# Recognition of SdhE by an antibody Fv

The starting design was an antibody Fv, modelled with both chains against the helices and loops of the FAD assembly factor SdhE from an unclassified Phenylobacterium.

Target sequence: MTTQDDARLKKLKLRAWRRGFREADLILGPFADKHVPTFDPAELDWFEALLNQPDQDLYDWILERQATPSEFDGPLMSKLKAFRDEAHKGISPKGQAESGAGDQDG

Starting design: VH: QVQLVQSGAEVKKPGSSVKVSCKASGYTFTNYAMSWVRQAPGQGLEWMGRIYPIYGETNYAQKFQGRVTITADKSTSTAYMELSSLRSEDTAVYYCARGLEDDGSAIDLGYWGQGTTVTVSS VL: QSVLTQPPSASGTPGQRVTISCSGSSSFGDDFLVNWYQQLPGTAPKLLIYDNDYRARGVPDRFSGSKSGTSASLAISGLQSEDEADYYCAAWDTSSYTVVFGGGIKLTVL

Backbone model:
């Protein structure tokens, strides 16, 4: 992986963790830690476009309070929704992406 | 298109409270957080806190915890910042600001109100 | 707690390139994203650069951002008199869950 590719992956993970909306951070951050290292270029483009969406819309799609727009619907969104279920149970999907029990308050 | 229009200047006595409004237009108000940032005369920018209007969830800087209350009225698309127990060092311009739609986060403040001058004088 | 440090002032001449710096305290580590704001006298701040190096819409490409470790830079090429302003860096501090601004740097165009 080139230095530019490393920089992009690192930035996407930071953007996923540091949106400033705690509930979204705790789903998107661990999801990015698990999946972004293995994304192909199209998947990276999808994730970056997703992270460009407003926090509240994104969170409502993940929680299925609103329908996911067709441009974001698909296998990766399904993985994200499945990851939401694991994150709510306090189970870290892979690599211990979260640091502690305090990450899951609700 | 996106506009944030703030209430007018205020002159307050020490120990009182001030409530500044920020009326939003040109976007779906409940989709974006609204932040408040202040700037004392000749000084730098200081982030005070923010609200997500849809559920009223707030986050405040520690310096203002206990004195600041940020609220939102979804029916009027208006955010409010109330600062209590005013002191002379609270004299500042108070700005509301919204995050960029391009990056989706609440912390990349791409749209700013015109500012509201609050003067606290004894 | 977490601090962003900027020199108080910088200067340049029209047509030159100037670089404005911003350093994060050790509590930020290497892994933080920096925004840059321009504030013209008597006006609200304007976002120039977000997430280290993305240019906000409508910002001329002579403004560019970069970050290496704990140090971030805003470069302004082809310096113009209207670039005379205060410049602030900002970052999210995950430990306090707040936005932190640098102290600002006054750029004078001579």

All structures and effects described here came from computational prediction, and real binding may differ. Residues are numbered sequentially along each chain, not by an antibody convention.

CDR-H3 used its backbone to hydrogen bond with target R15, R19, N52 and D55. In CDR-H2, heavy-chain Y52, I54 and Y55 lay against target F21, D55, Q56 and R65. Light-chain D31, D53 and D51 formed salt bridges with target K10, K11 and R15, respectively, while light-chain W92 and Y97 covered the target stretch from R18 to R22. Each mutant was made from, and compared with, the parent sequence, meaning the best design up to that point.

## CDR-H3 and CDR-L3 at the target's R18–F21 loop

The heavy-chain G104L mutant, altered in CDR-H3, was predicted to underperform the parent sequence by a wide margin. The glycine had made backbone hydrogen bonds with target R19, N52 and D55, and the mutant could not be placed reliably on the target. Such a close backbone approach probably left little room for a leucine side chain.

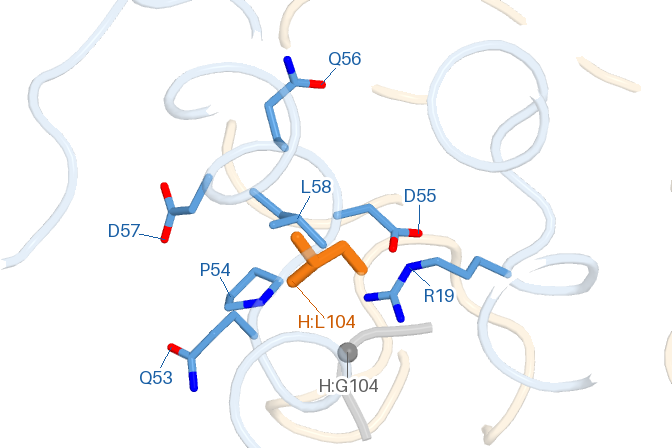
Heavy-chain G104L overlaid on the parent pose, with the old side chain in gray, the new one in orange and target residues, including R19 and D55, in blue. These views use one predicted model apiece and draw its polar contacts as dashes; the text counts only contacts that most of the models share.

For heavy-chain S105Y, the next position in the loop, the computed change in binding was a large decrease. The serine had only grazed target R19 and D55, yet with tyrosine no dependable complex emerged. A residue with little contact may still occupy a space too small for an aromatic ring.

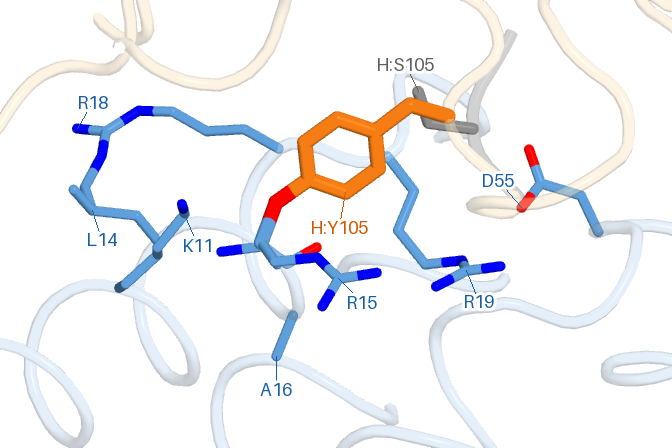
Heavy-chain S105Y with target R15, R18, R19 and D55.

With light-chain Y97A introduced into CDR-L3, predicted affinity fell steeply. The tyrosine had rested on target G20 and R22 and hydrogen bonded to D25 and the R22 backbone. The mutant's binding mode was uncertain, but alanine offers neither a ring nor a hydroxyl, which likely explained the loss.

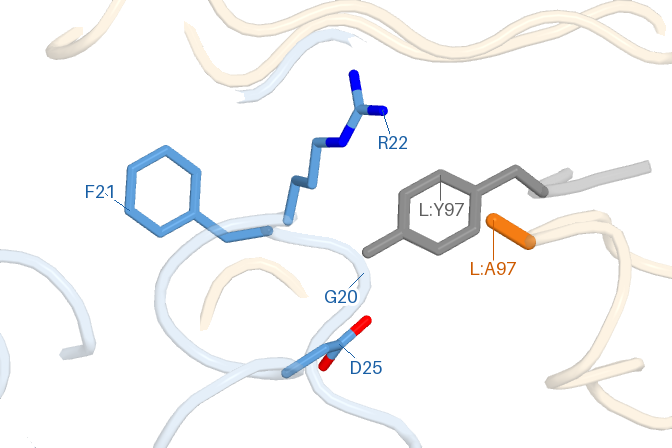
Light-chain Y97A with target G20, F21, R22 and D25.

Heavy-chain G104E, in CDR-H3, fell far short of the parent sequence in the prediction. No trustworthy arrangement was found to show whether the glycine's backbone bonds survived. Glutamate might have paired with target R19, but target D55 was also close. Since leucine had fared similarly, added bulk or lost backbone freedom seemed a likelier cause than charge alone.

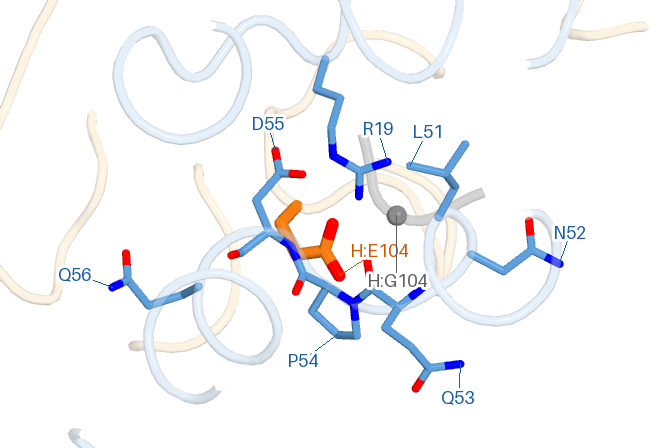
Heavy-chain G104E overlaid on the parent pose, with target R19, N52 and D55.

The expected effect of heavy-chain I107D, further along CDR-H3, was a large decrease in binding. The isoleucine had lain at the fringe of target R18, R19 and G20, and the aspartate mutant had no well-defined placement. Nearby arginines did not ensure a useful salt bridge, perhaps because a partly enclosed carboxylate is costly to strip of water.

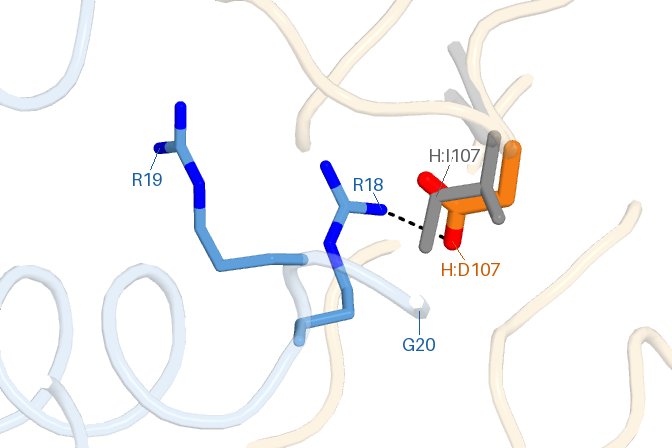
Heavy-chain I107D with target R18, R19 and G20.

## CDR-L2 and CDR-H2 at two charged patches

With light-chain D53G in CDR-L2, modelled affinity dropped sharply. The aspartate had formed a salt bridge with target K11, and without it the Fv could not be positioned with confidence. Loss of the charge pair was the simplest explanation, although glycine may also have loosened the loop.

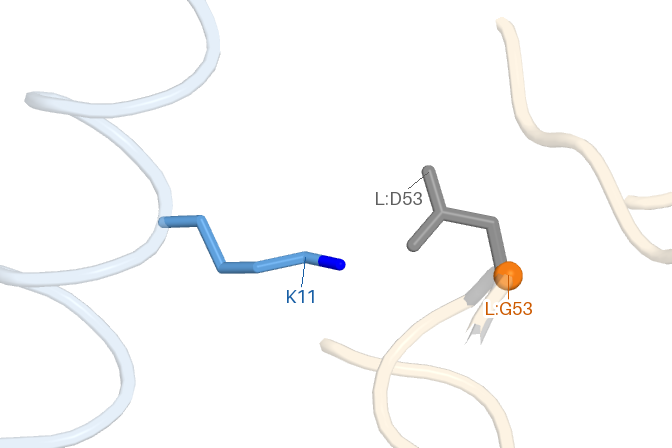
Light-chain D53G overlaid on the parent pose, with target K11.

Heavy-chain I54R, in CDR-H2, was predicted to outperform the parent sequence by far. Isoleucine had simply leaned against target Q56. Arginine kept that contact, hydrogen bonded to the Q56 backbone and formed salt bridges with target D57 and D60. Its long stem apparently preserved the packing while carrying a positive charge to the acidic patch. Elsewhere, heavy-chain E57 gained contact with target F21, and light-chain T94 lost contact with target R18. This mutant became the parent sequence.

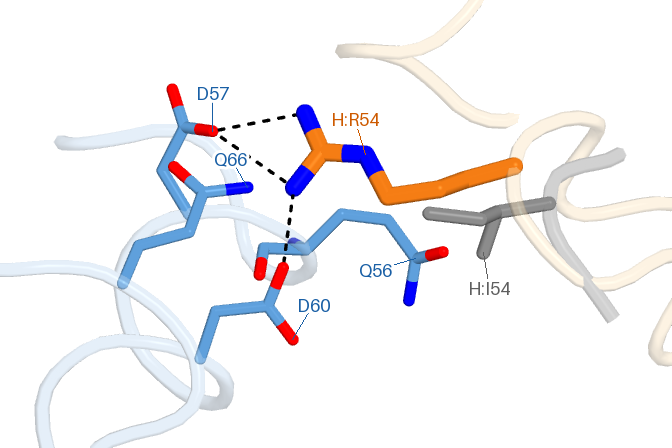
Heavy-chain I54R with target Q56, D57, D60 and Q66.

For light-chain D53G, repeated on this new background, the computed change in binding was a decrease. This time the complex could be interpreted: the salt bridge to target K11 was gone, and glycine made no lasting contact. Light-chain Y54 gained a hydrogen bond to that lysine, while light-chain L33 lost its packing against it. The neutral hydrogen bond seemed an inadequate substitute for the charge pair.

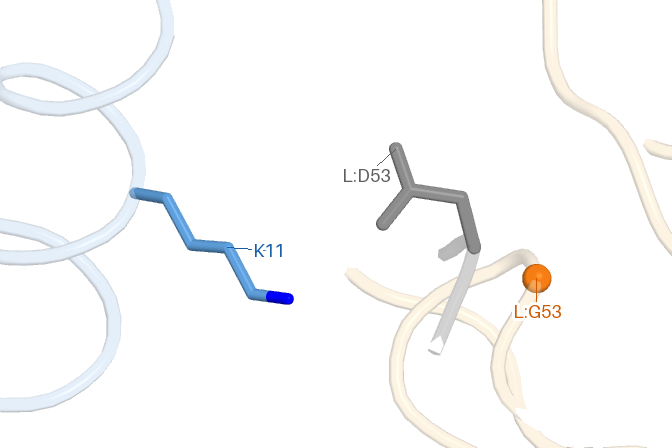
Light-chain D53G with target K11.

## CDR-L1 and CDR-H1

With light-chain L33D introduced into CDR-L1, predicted affinity fell a long way. Leucine had nestled against target K11, L14 and R15, whereas aspartate only brushed R18. The salt bridge from light-chain D31 to target K10 and the contact of heavy-chain S105 with target R19 also disappeared, although light-chain Y97 gained contact with target F21. Despite its positive charge, this helix probably presented a nonpolar surface here, built from L14 and the stems of its basic neighbours.

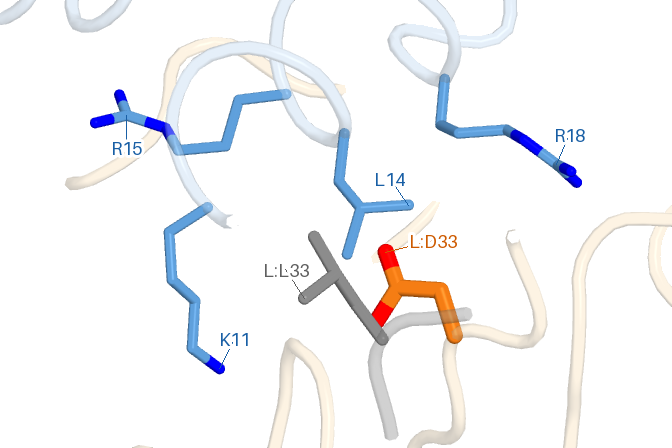
Light-chain L33D with target K11, L14, R15 and R18.

Light-chain D31Y, in the same loop, underperformed the parent sequence in the model. It exchanged a salt bridge with target K10 for packing against L14, and heavy-chain S105 lost contact with target R19. The added nonpolar contact apparently did not repay the lost charge pair.

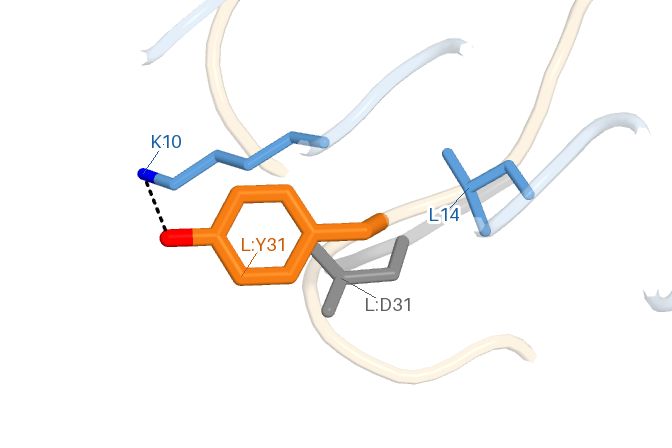
Light-chain D31Y with target K10 and L14.

For heavy-chain N31S, in CDR-H1, the predicted change in binding was an increase. Both asparagine and serine sat against target P54 and hydrogen bonded to D57, and heavy-chain G104 lost its backbone bond to target R19, so the contacts did not explain the gain. The mutation joined heavy-chain I54R in the parent sequence.

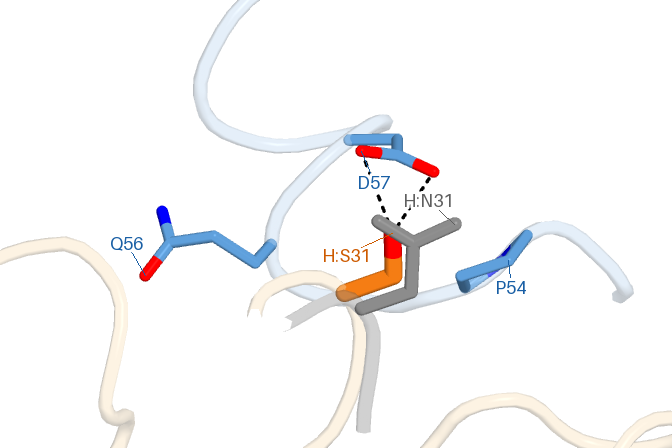
Heavy-chain N31S with target P54, Q56 and D57.

## The CDR-H3 and CDR-H2 surface

With heavy-chain I107V in CDR-H3, expected affinity held roughly steady. In this parent sequence the isoleucine packed against target R19 and G20, while the shorter valine only skimmed them and R18. Set beside the aspartate mutant, this suggested that nonpolar character mattered more than exact reach. Isoleucine was retained.

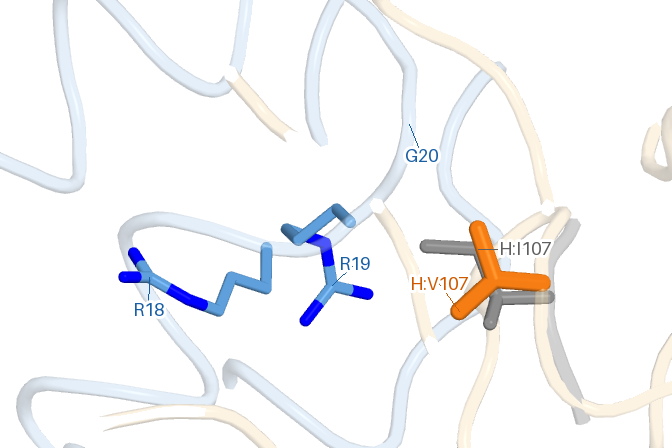
Heavy-chain I107V with target R18, R19 and G20.

Heavy-chain G104K was computed to bind less well than the parent sequence. Lysine lay along target R19, but the glycine's backbone bond to target D55 was lost, as was the backbone pairing of heavy-chain A106 with R19. Heavy-chain S105 traded its contact with R19 for a hydrogen bond to D55. Nonpolar, acidic and basic replacements had thus all lost ground, suggesting that the loop's fit depended on glycine's small size or flexibility.

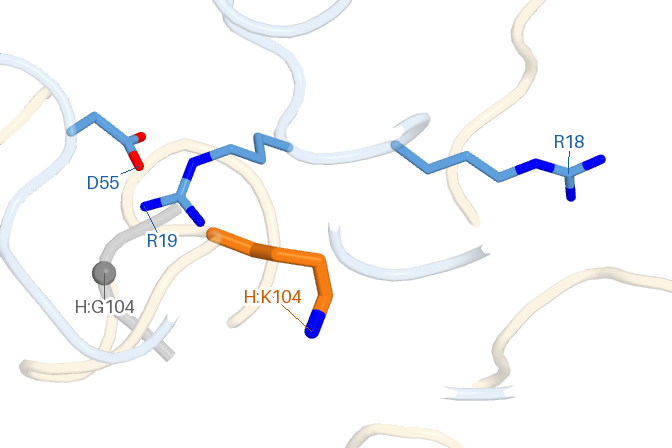
Heavy-chain G104K, with the parent overlaid on the mutant pose, beside target R18, R19 and D55.

For heavy-chain D108T, also in CDR-H3, the modelled change in binding was essentially none. Neither residue engaged the target consistently, although neighbouring contacts shifted. Heavy-chain D103 replaced its salt bridge to target R15 with a backbone hydrogen bond, heavy-chain G104 switched its backbone bond from target D55 to R19, and heavy-chain I107 lost its packing against R19. These exchanges may have balanced out, and the mutation was not kept.

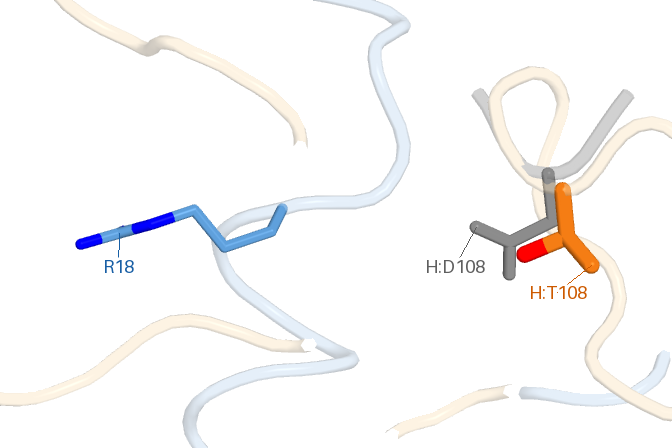
Heavy-chain D108T with target R18.

With heavy-chain Y55S introduced into CDR-H2, predicted affinity fell. Tyrosine had spread across target Q56, D60 and R65 and hydrogen bonded to D60, whereas serine scarcely reached Q56. A hydroxyl alone seemed insufficient without the ring that extended it and supplied a packing surface.

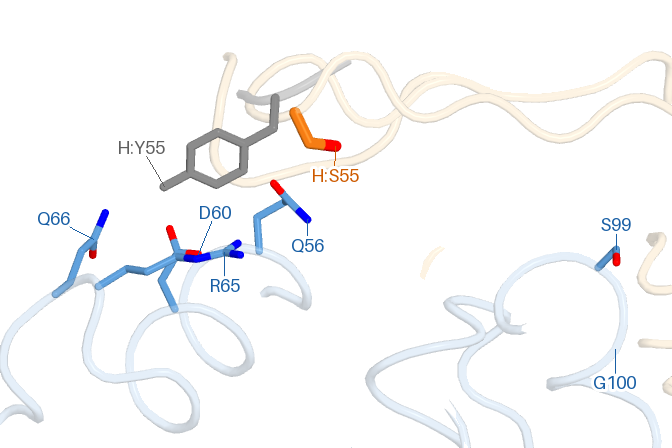
Heavy-chain Y55S with target Q56, D60 and R65.

Heavy-chain D103Y, in CDR-H3, roughly matched the parent sequence in predicted binding. In place of the salt bridge to target R15, tyrosine packed against that arginine and hydrogen bonded to it, and its backbone paired with that of target N52. Heavy-chain G104 lost its backbone bond to target D55, and heavy-chain S105 and I107 lost their packing against target R19. Gains and losses appeared to cancel, and the aspartate stayed.

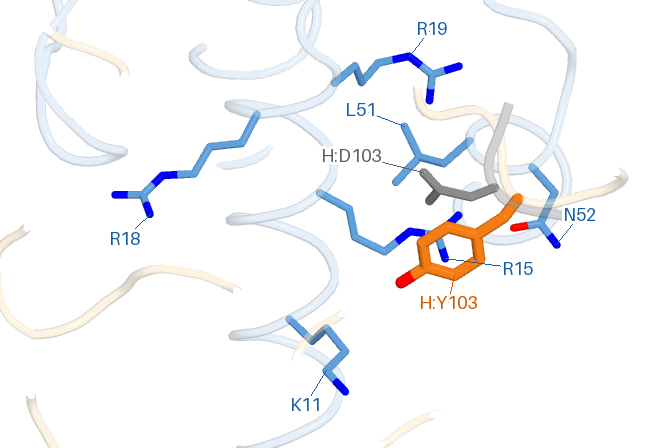
Heavy-chain D103Y with target R15, R19 and N52.

## The interface as a whole

The best design carried heavy-chain N31S/I54R with an unchanged light chain. It was predicted to bind far better than the starting design, and its interface was modelled with confidence.

Final design: VH: QVQLVQSGAEVKKPGSSVKVSCKASGYTFTSYAMSWVRQAPGQGLEWMGRIYPRYGETNYAQKFQGRVTITADKSTSTAYMELSSLRSEDTAVYYCARGLEDDGSAIDLGYWGQGTTVTVSS VL: QSVLTQPPSASGTPGQRVTISCSGSSSFGDDFLVNWYQQLPGTAPKLLIYDNDYRARGVPDRFSGSKSGTSASLAISGLQSEDEADYYCAAWDTSSYTVVFGGGIKLTVL

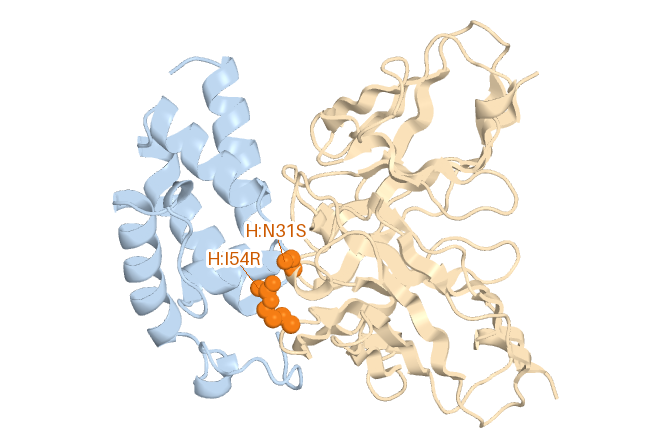
The whole final complex, with SdhE in pale blue, the Fv in pale orange and the side chains of heavy-chain N31S/I54R as orange spheres.

The predictions favored charges placed to meet specific partners: a long, positive side chain at heavy-chain 54 for target D57 and D60, and aspartates at light-chain 31 and 53 for target K10 and K11. They also favored tyrosines that both packed and hydrogen bonded at heavy-chain 55 and light-chain 97, leucine at light-chain 33 against target L14 and R15, and serine over asparagine at heavy-chain 31.

Where CDR-H3 ran beside target R19 and D55, the modelled preference was for glycine at heavy-chain 104, serine over tyrosine at 105 and a branched nonpolar residue at 107. Heavy-chain 103 accepted tyrosine and 108 accepted threonine, without clear benefit. The changes to avoid, on these predictions, were adding bulk at heavy-chain 104 or 105, shortening heavy-chain Y55 or light-chain Y97, removing the partners of the target's lysines, and putting aspartate in nonpolar positions merely because basic target residues lay nearby.